# Mutating a nanobody against a bacterial MIP18 family-like protein

The target is a bacterial MIP18 family-like domain-containing protein.

Target sequence: MDLEKVIKKRETSNNFEKDTSLKEVEKKIKEDIISALETVYDPEIPVSIWSLGLVYDIDIDVEKNVKITMTLTTPNCPEAEAIPERVADAASKCKLVKDVKVEIVWEPSWNQEMMSEAAKLELGLM

Starting nanobody sequence: QVQLVETGGGLVQAGGSLRLSCATSGFNISMYNNGWYRQAPGKERELVASIRIIGKTDYADSVKGRFTISRDNAKNTISLEMNSLKPDDTAVYYCNIYRIGPYYESNWGQGTQVTVSS

The predicted pose of the binder on its target:
Amino acid sequence: MDLEKVIKKRETSNNFEKDTSLKEVEKKIKEDIISALETVYDPEIPVSIWSLGLVYDIDIDVEKNVKITMTLTTPNCPEAEAIPERVADAASKCKLVKDVKVEIVWEPSWNQEMMSEAAKLELGLM
Amino acid sequence: QVQLVETGGGLVQAGGSLRLSCATSGFNISMYNNGWYRQAPGKERELVASIRIIGKTDYADSVKGRFTISRDNAKNTISLEMNSLKPDDTAVYYCNIYRIGPYYESNWGQGTQVTVSS
């Protein structure tokens, strides 16, 4: 890796590269969070909450606090309070993340088309 | 599949206003993040405004207070109200729809030209 090119690139494009660099760090954190969310499973469907398409938004502020907005497959899920805690625990293990908050929303309502194609195939829906 | 068609571009004098519209078909836009991007000649495409699936809006610093993004779920349209236009706003404006999730889909319109003269 050419360190001098990396340093020169950052120095010659101050405002744009600062904004781009912050976006690159934010993108890296988001990718790490997604990997963590793939380890959290729905209690009734043997697919991660990520593969089910239950996560609607991942917001990362400048202090690296994370807000995850998600839904559940049904509002009557008996695990409704446990899933947000498991999601927060998984995301909190990412190295660059400070605080994690998880919010459950019910609109838009989840439907099966939000699943990955791999998840649909695994569940026999395709 | 998703189709996006931008309209409302044109030539306008500095200080003027334009309203861009993005007609979408083949899906429910309330299930997606929606955005407007622009690209000026010789520059990279940049985000102008976005409205997320959860309703949160974000704006580039250069347009805050002048531009407003909105969506009309019943008409399947995404709009960008542009006020107090400057020559630096001259660019091709693109509508974009994407979704965070395992089915990561991003769709772009073909763009509409906005030219702001001094």

All structures and binding effects described here are computed predictions, and none has been tested by experiment.

Trial 1. Think of Ile54→Val with Arg99→Ser as roughly neutral for predicted binding, so the starting nanobody remains the template, the best design so far and the basis for the next trial. In CDR2, the smaller valine rests against target Asp57 and Thr69 as isoleucine does. In CDR3, serine gives up only Arg99's faint contact with target Glu113 and Met114. The pose shifts and binder Met31 leaves target Pro108, at little apparent cost.

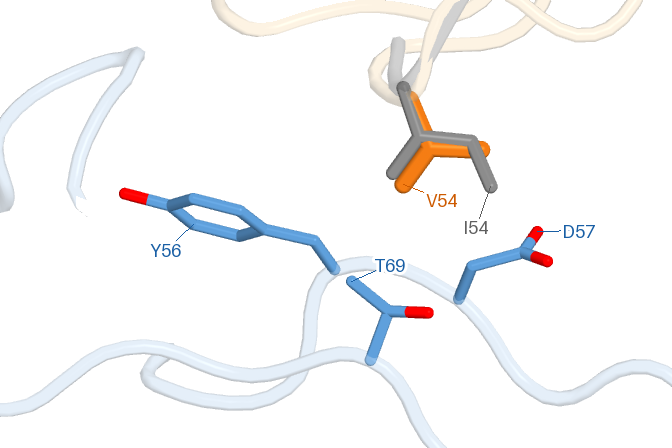
Ile54→Val beside target Tyr56, Asp57 and Thr69, with the old side chain in gray, the new one in orange and target residues in blue. Each close-up shows one of several predicted models, with close polar atoms joined by dashes; a bond that most other predictions lack is treated as absent in the text.

Trial 2. Once Ile53→Pro and Ile100→Tyr are introduced, the nanobody is predicted to bind far more weakly. In the template, Ile53 lies against target Tyr56 and Pro108, while Ile100 nestles among target Trp50, Tyr56, Asp57 and Ile58. The variant cannot be placed reliably. Proline may distort CDR2, and tyrosine may be too bulky for the isoleucine's site.

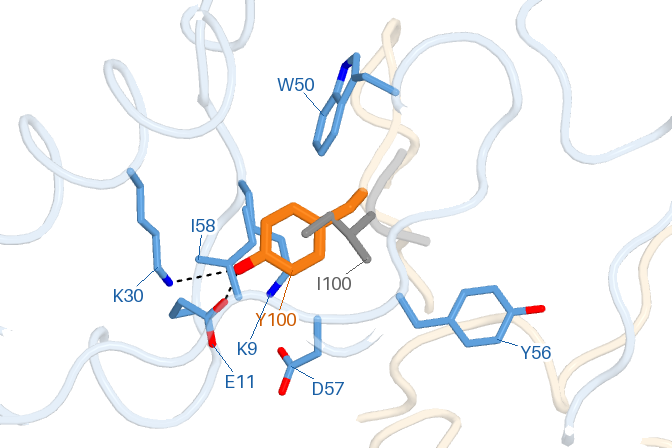
Ile100→Tyr, with target residues including Trp50, Tyr56, Asp57 and Ile58.

Trial 3. Against the template, the variant with Met31→Tyr and Arg52→Lys about ties on predicted affinity and is not kept. In a shifted pose, Tyr31 of CDR1 preserves methionine's contacts with target Pro108 and Met114 and adds a hydrogen bond to the backbone of target Ser109. Binder Arg52 forms salt bridges with target Asp57 and Asp59, whereas lysine reaches only Asp57. The gain and the loss may cancel.

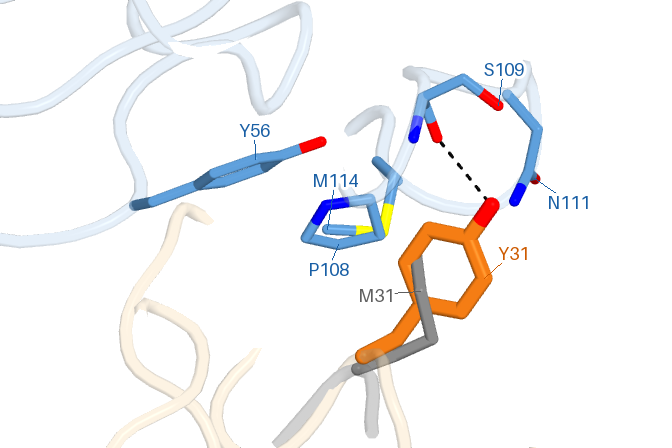
Met31→Tyr, with target Tyr56, Pro108, Ser109, Asn111 and Met114.

Trial 4. What Lys56→Asn and Gly101→Leu do to predicted binding is weaken it greatly. The template's Lys56 forms a salt bridge with target Asp59, and its Gly101 just grazes target Trp50. Asparagine removes the charge, and leucine may crowd or stiffen CDR3, but the variant yields no trustworthy structure in which to check either idea.

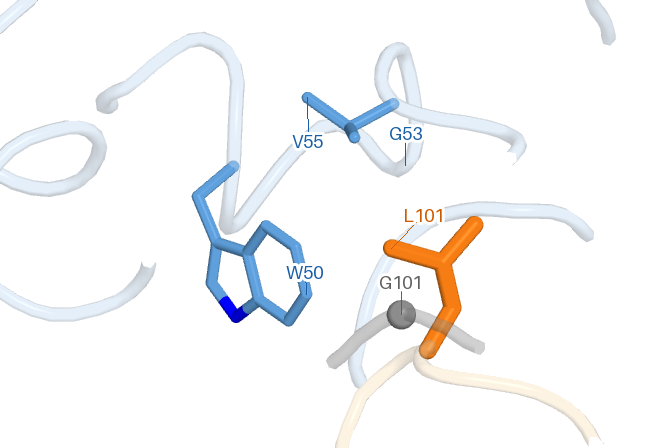
Gly101→Leu, with target Trp50, Gly53 and Val55.

Trial 5. Judged against the template, the variant with Ser30→Asn and Arg52→Ser has a looser predicted hold on the target. Binder position 30 only brushes target Pro108 either way. Ser52, short and uncharged, loses the salt bridges to target Asp57 and Asp59, which is the likelier cause. As the pose shifts, binder Lys56 pairs with target Asp57, binder Ile54 meets target Tyr56, and binder Met31 trades target Pro108 for Glu113, apparently without making up the loss.

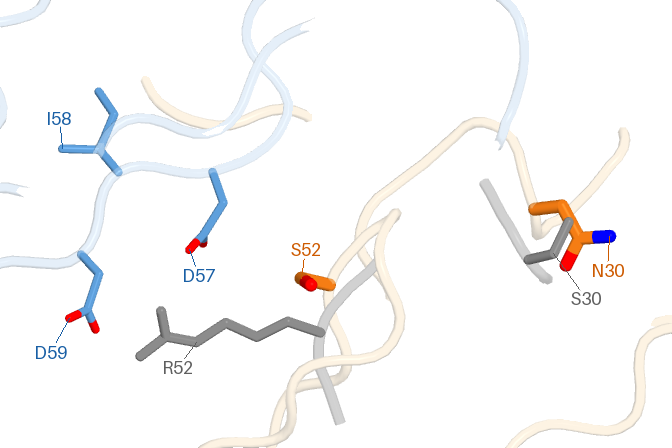
Arg52→Ser and Ser30→Asn, with target Asp57, Ile58 and Asp59.

Trial 6. Think of Arg52→Tyr with Ile100→Arg as a large downgrade to predicted binding. No dependable pose emerges, so any explanation rests on the template. Tyrosine cannot replace the salt bridges to target Asp57 and Asp59, and arginine would bring a charge into the largely nonpolar site around target Trp50, Tyr56 and Ile58. Either mutation could be responsible.

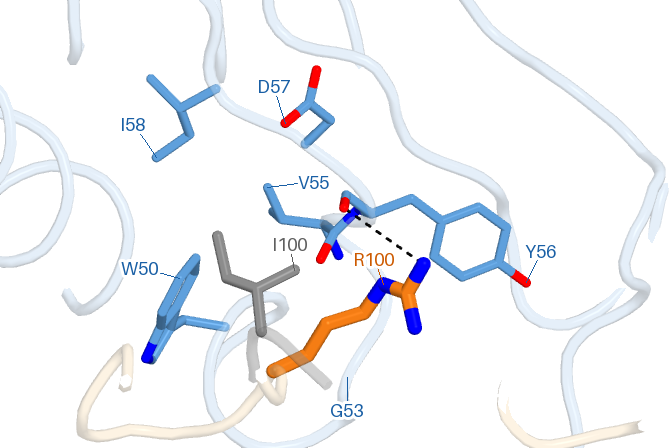
Ile100→Arg, with target Trp50, Gly53 and Val55 through Ile58.

Trial 7. Once Arg52→Asn and Pro102→Thr are introduced, predicted binding becomes neither appreciably tighter nor weaker, and the template stays. Binder Asn52 offers a hydrogen bond to target Asp57 in place of the salt bridges. Binder Thr102 abandons proline's contacts with target Trp50, Ser51, Gly53 and Ser116. These losses do not explain a tie, although the nanobody adopts a different pose, which makes residue-by-residue comparison uncertain.

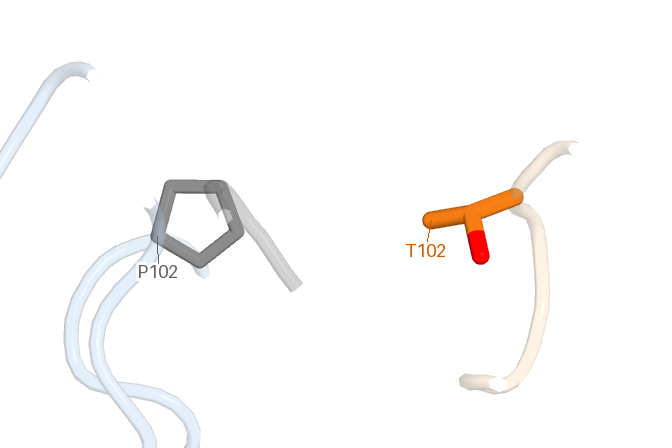
Pro102→Thr, with the old binder laid onto the new pose and no target residue near enough to draw.

Trial 8. Against the template, the variant with Lys56→Glu and Arg99→Tyr loses heavily on predicted affinity. Glutamate puts a negative charge where lysine pairs with target Asp59, so repulsion is plausible. Binder Arg99 only skims target Glu113 and Met114, but an aromatic ring might fit poorly there. The modeled complex is too uncertain to separate these effects.

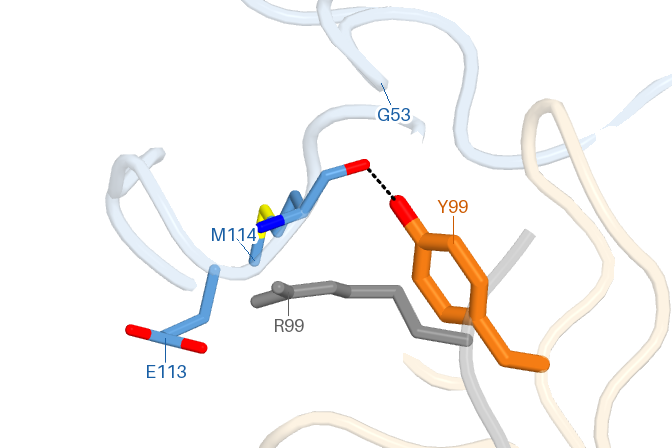
Arg99→Tyr, with target Gly53, Glu113 and Met114.

Trial 9. What Ile54→Leu and Ile100→Asn do to modeled binding is weaken it. Binder Leu54 keeps target Thr69 but exchanges Asp57 for Tyr56. Binder Asn100 still touches target Trp50 and hydrogen-bonds to the Tyr56 backbone, yet loses isoleucine's packing along Tyr56 through Ile58, suggesting that a polar bond is a poor substitute for hydrophobic fit here. The shifted pose also takes binder Met31 off target Pro108 and brings binder Asp61 near the like-charged target Asp19.

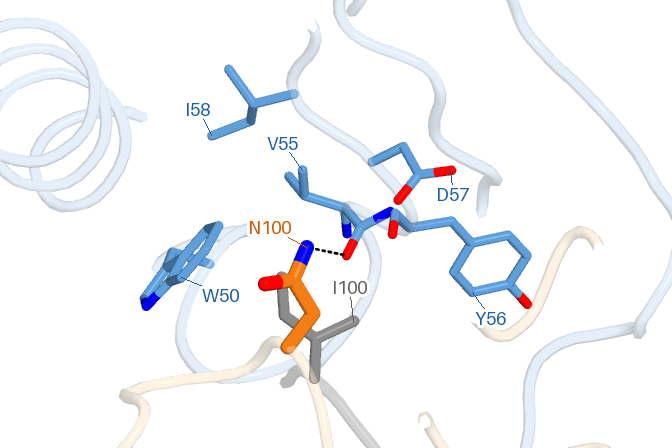
Ile100→Asn, with target Trp50 and Val55 through Ile58.

Trial 10. Judged against the template, the variant with Asn28→Thr and Ile100→Thr is expected to hold the target more loosely. Binder Asn28 has no lasting target contact, so suspicion falls on position 100. Threonine is branched like isoleucine but smaller and more polar, and probably fills the site by target Trp50 less well. The variant's placement is too doubtful to confirm this.

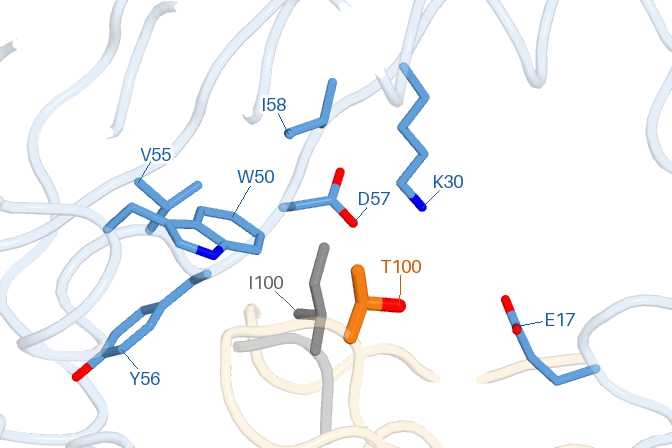
Ile100→Thr, with target residues including Trp50 and Val55 through Ile58.

Trial 11. Think of Ser30→Asn with Pro102→Gly as an upgrade to predicted binding, and this variant becomes the template. Binder Asn30, like serine, only brushes target Pro108. Binder Gly102 gives up proline's contacts with target Trp50, Ser51, Gly53 and Ser116, so local contacts do not explain the gain. A more flexible CDR3 may permit the accompanying shift, which brings framework Leu47 onto target Phe16, but neither mutation is tested alone.

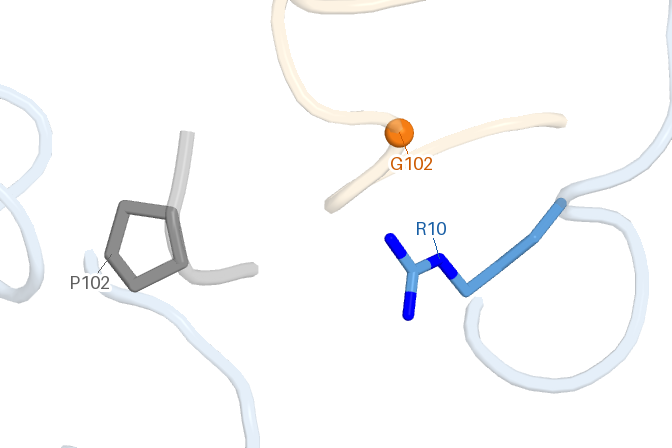
Pro102→Gly near target Arg10, with the old binder laid onto the new pose.

Trial 12. Once Tyr59→Arg and Gly101→Asp are introduced, the nanobody is predicted to bind more tightly, and both mutations join the template. Binder position 59 stays in marginal contact with target Phe16. Where Gly101 only grazes target Arg10 and Trp50, Asp101 rests against Trp50 and hydrogen-bonds to Arg10 through its own backbone in a shifted pose. These contacts may contribute, although Arg59 could share the credit.

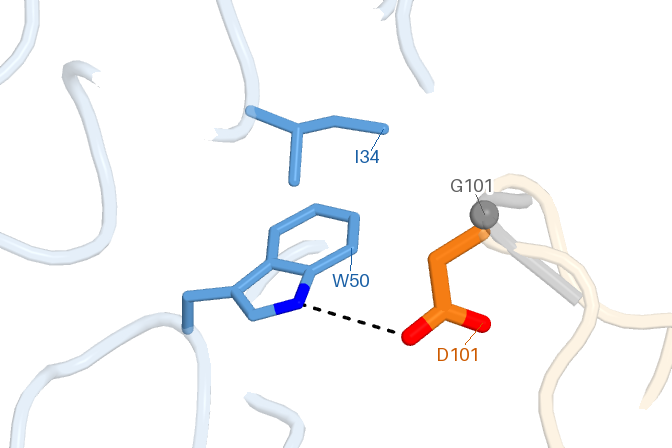
Gly101→Asp, with target Ile34 and Trp50.

Trial 13. Against the new template, the variant with Ile54→Lys and Arg59→Asp loses by a wide margin on predicted affinity. The nanobody sits differently, with Lys54 forming a salt bridge to target Glu103 and touching Val105 instead of Asp57 and Thr69. Binder Asp59 loses the slight contact with target Phe16. The new salt bridge appears not to repay the loss of the earlier arrangement.

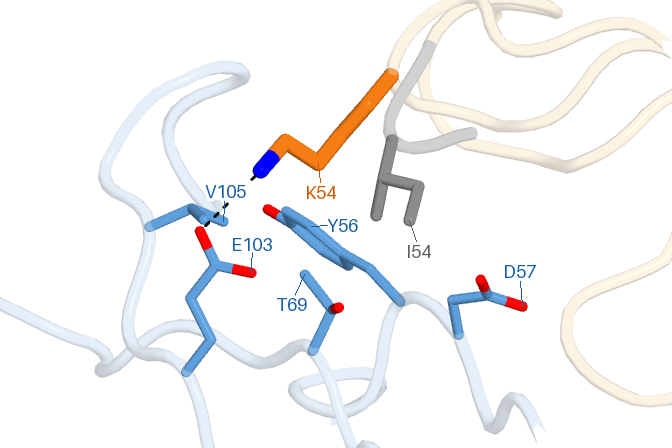
Ile54→Lys, with target Tyr56, Asp57, Thr69, Glu103 and Val105.

Trial 14. What Arg59→Tyr and Gly102→Pro, both returns to starting residues, do to predicted binding is weaken it sharply. In the template, Arg59 and Gly102 only skim target Phe16 and Lys9, respectively, and their replacements make no stable contact. As the pose shifts, binder Arg52 gains packing against target Asp57, but binder Leu47 leaves target Asn14 and Phe16, and binder Asp58 also leaves Phe16. One or both mutated positions may therefore matter through how they orient the nanobody.

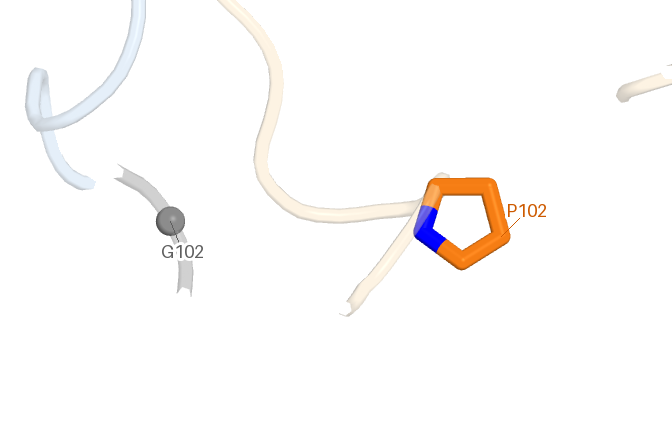
Gly102→Pro, with the old binder laid onto the new pose and no target residue near enough to draw.

Trial 15. Judged against the template, the variant with Ile53→Tyr and Arg99→Tyr has a far looser predicted hold. Binder Ile53 fits against target Tyr56 and Pro108, where a large ring may lack room, while binder Arg99 scarcely reaches target Met114. No credible pose is found, as with Arg99→Tyr in trial 8, so both tyrosines are suspect.

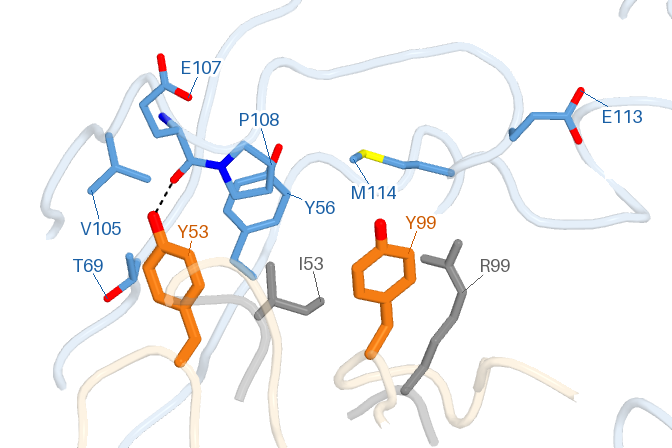
Ile53→Tyr and Arg99→Tyr, with target residues including Tyr56, Pro108, Glu113 and Met114.

Trial 16. Think of Gly102→Val with Tyr104→Arg as a downgrade to predicted binding. Both template residues lightly touch target Lys9. After a shift, binder Val102 meets target Glu4 and Val6, binder Arg104 meets target Leu3, and binder Asp101 forms a salt bridge with target Lys30. However, binder Leu47 and Asp58 part from target Asn14 and Phe16, respectively, and those contacts may be worth more than the new ones.

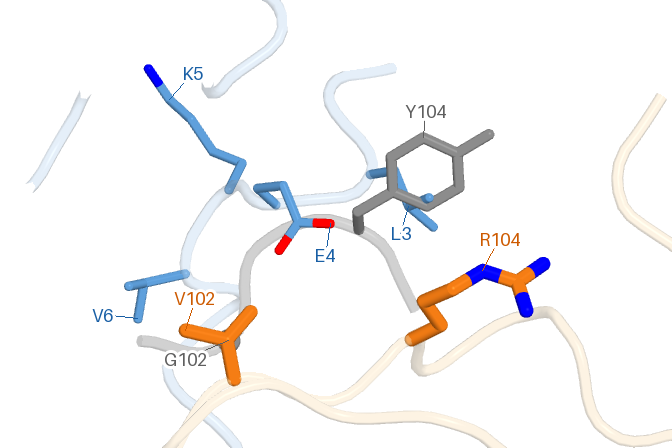
Tyr104→Arg and Gly102→Val near target Leu3 through Val6, with the old binder laid onto the new pose.

Trial 17. Once Gly102→Gln and Tyr104→Asp are introduced, the nanobody is expected to bind more weakly. Neither new residue keeps the light touch on target Lys9 or finds a steady partner. The shifted pose lets binder Arg99 hydrogen-bond to the backbone of target Glu113 and lie against Met114, but binder Leu47 again loses target Asn14. Glycine at 102 may help preserve that contact.

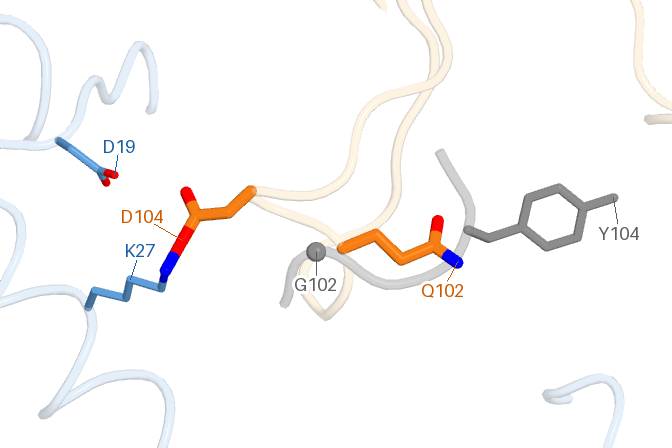
Tyr104→Asp and Gly102→Gln with target Asp19 and Lys27, the old binder laid onto the new pose.

Trial 18. Against the template, the variant with Asp101→Leu and Glu105→Tyr loses badly on predicted affinity. Binder Leu101 exchanges aspartate's contacts with target Arg10 and Trp50 for Lys30, Glu31 and Ile34 as the pose shifts. Binder Tyr105 settles against target Asn15, whereas glutamate only grazes Lys9. The added nonpolar surface may draw CDR3 into a less favorable position.

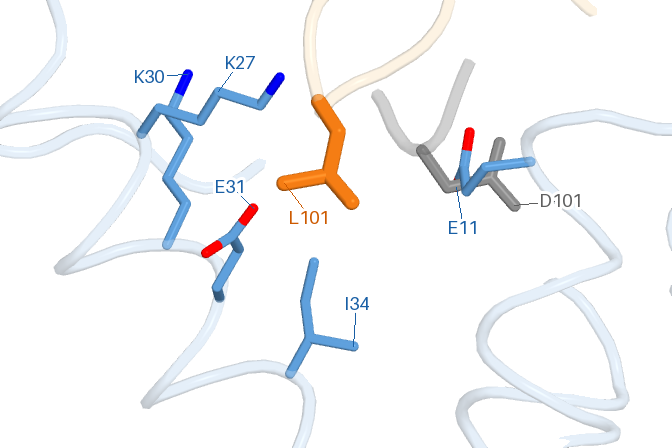
Asp101→Leu near target residues including Lys30, Glu31 and Ile34, with the old binder laid onto the new pose.

The best design overall is the template from trial 12, carrying Ser30→Asn, Tyr59→Arg, Gly101→Asp and Pro102→Gly. It is predicted to bind far better than the starting nanobody, and its interface is modeled with moderate confidence.

Final sequence: QVQLVETGGGLVQAGGSLRLSCATSGFNINMYNNGWYRQAPGKERELVASIRIIGKTDRADSVKGRFTISRDNAKNTISLEMNSLKPDDTAVYYCNIYRIDGYYESNWGQGTQVTVSS

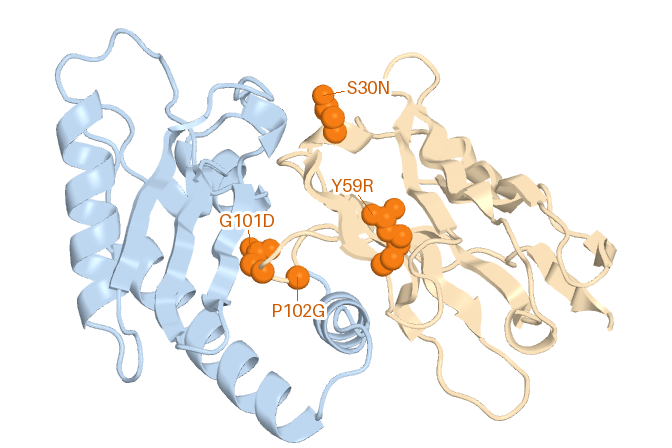
The whole final complex, with the target in pale blue, the binder in pale orange and side chains that differ from the start as orange spheres.

For this target, the predictions favor a medium-sized hydrophobic side chain at binder position 100, where isoleucine fits against target Trp50 and Val55 through Ile58. Variants with tyrosine, arginine, asparagine or threonine there all fare worse, though each carries a second mutation. Further nonpolar support comes from binder Ile53 on target Tyr56 and Pro108, binder Ile54 on target Asp57 and Thr69, and binder Met31 on target Glu113 and Met114. Valine at 54 and tyrosine at 31 appear tolerated.

Target Asp57 and Asp59 seem to want a positive or hydrogen-bonding partner that can reach them from binder position 52. Arginine serves, and variants with lysine or asparagine tie with it. The predictions also favor binder Asp101 and Gly102, together with Asn30 and Arg59, in a pose that engages a target loop: binder Tyr37, Leu47 and Tyr98 meet target Asn14, while binder Leu47, Asp58 and Ala60 meet target Phe16. Binder Asp61 remains near target Glu17, a possible source of repulsion.

With the caution that mutations come in pairs, the predictions argue against proline or tyrosine at binder position 53, lysine at 54, losing the positive charge at 56, tyrosine at 99, leucine at 101 and replacing Gly102. Above all, they favor keeping the Ile100 site filled and the target's Asn14 and Phe16 engaged over adding contacts elsewhere.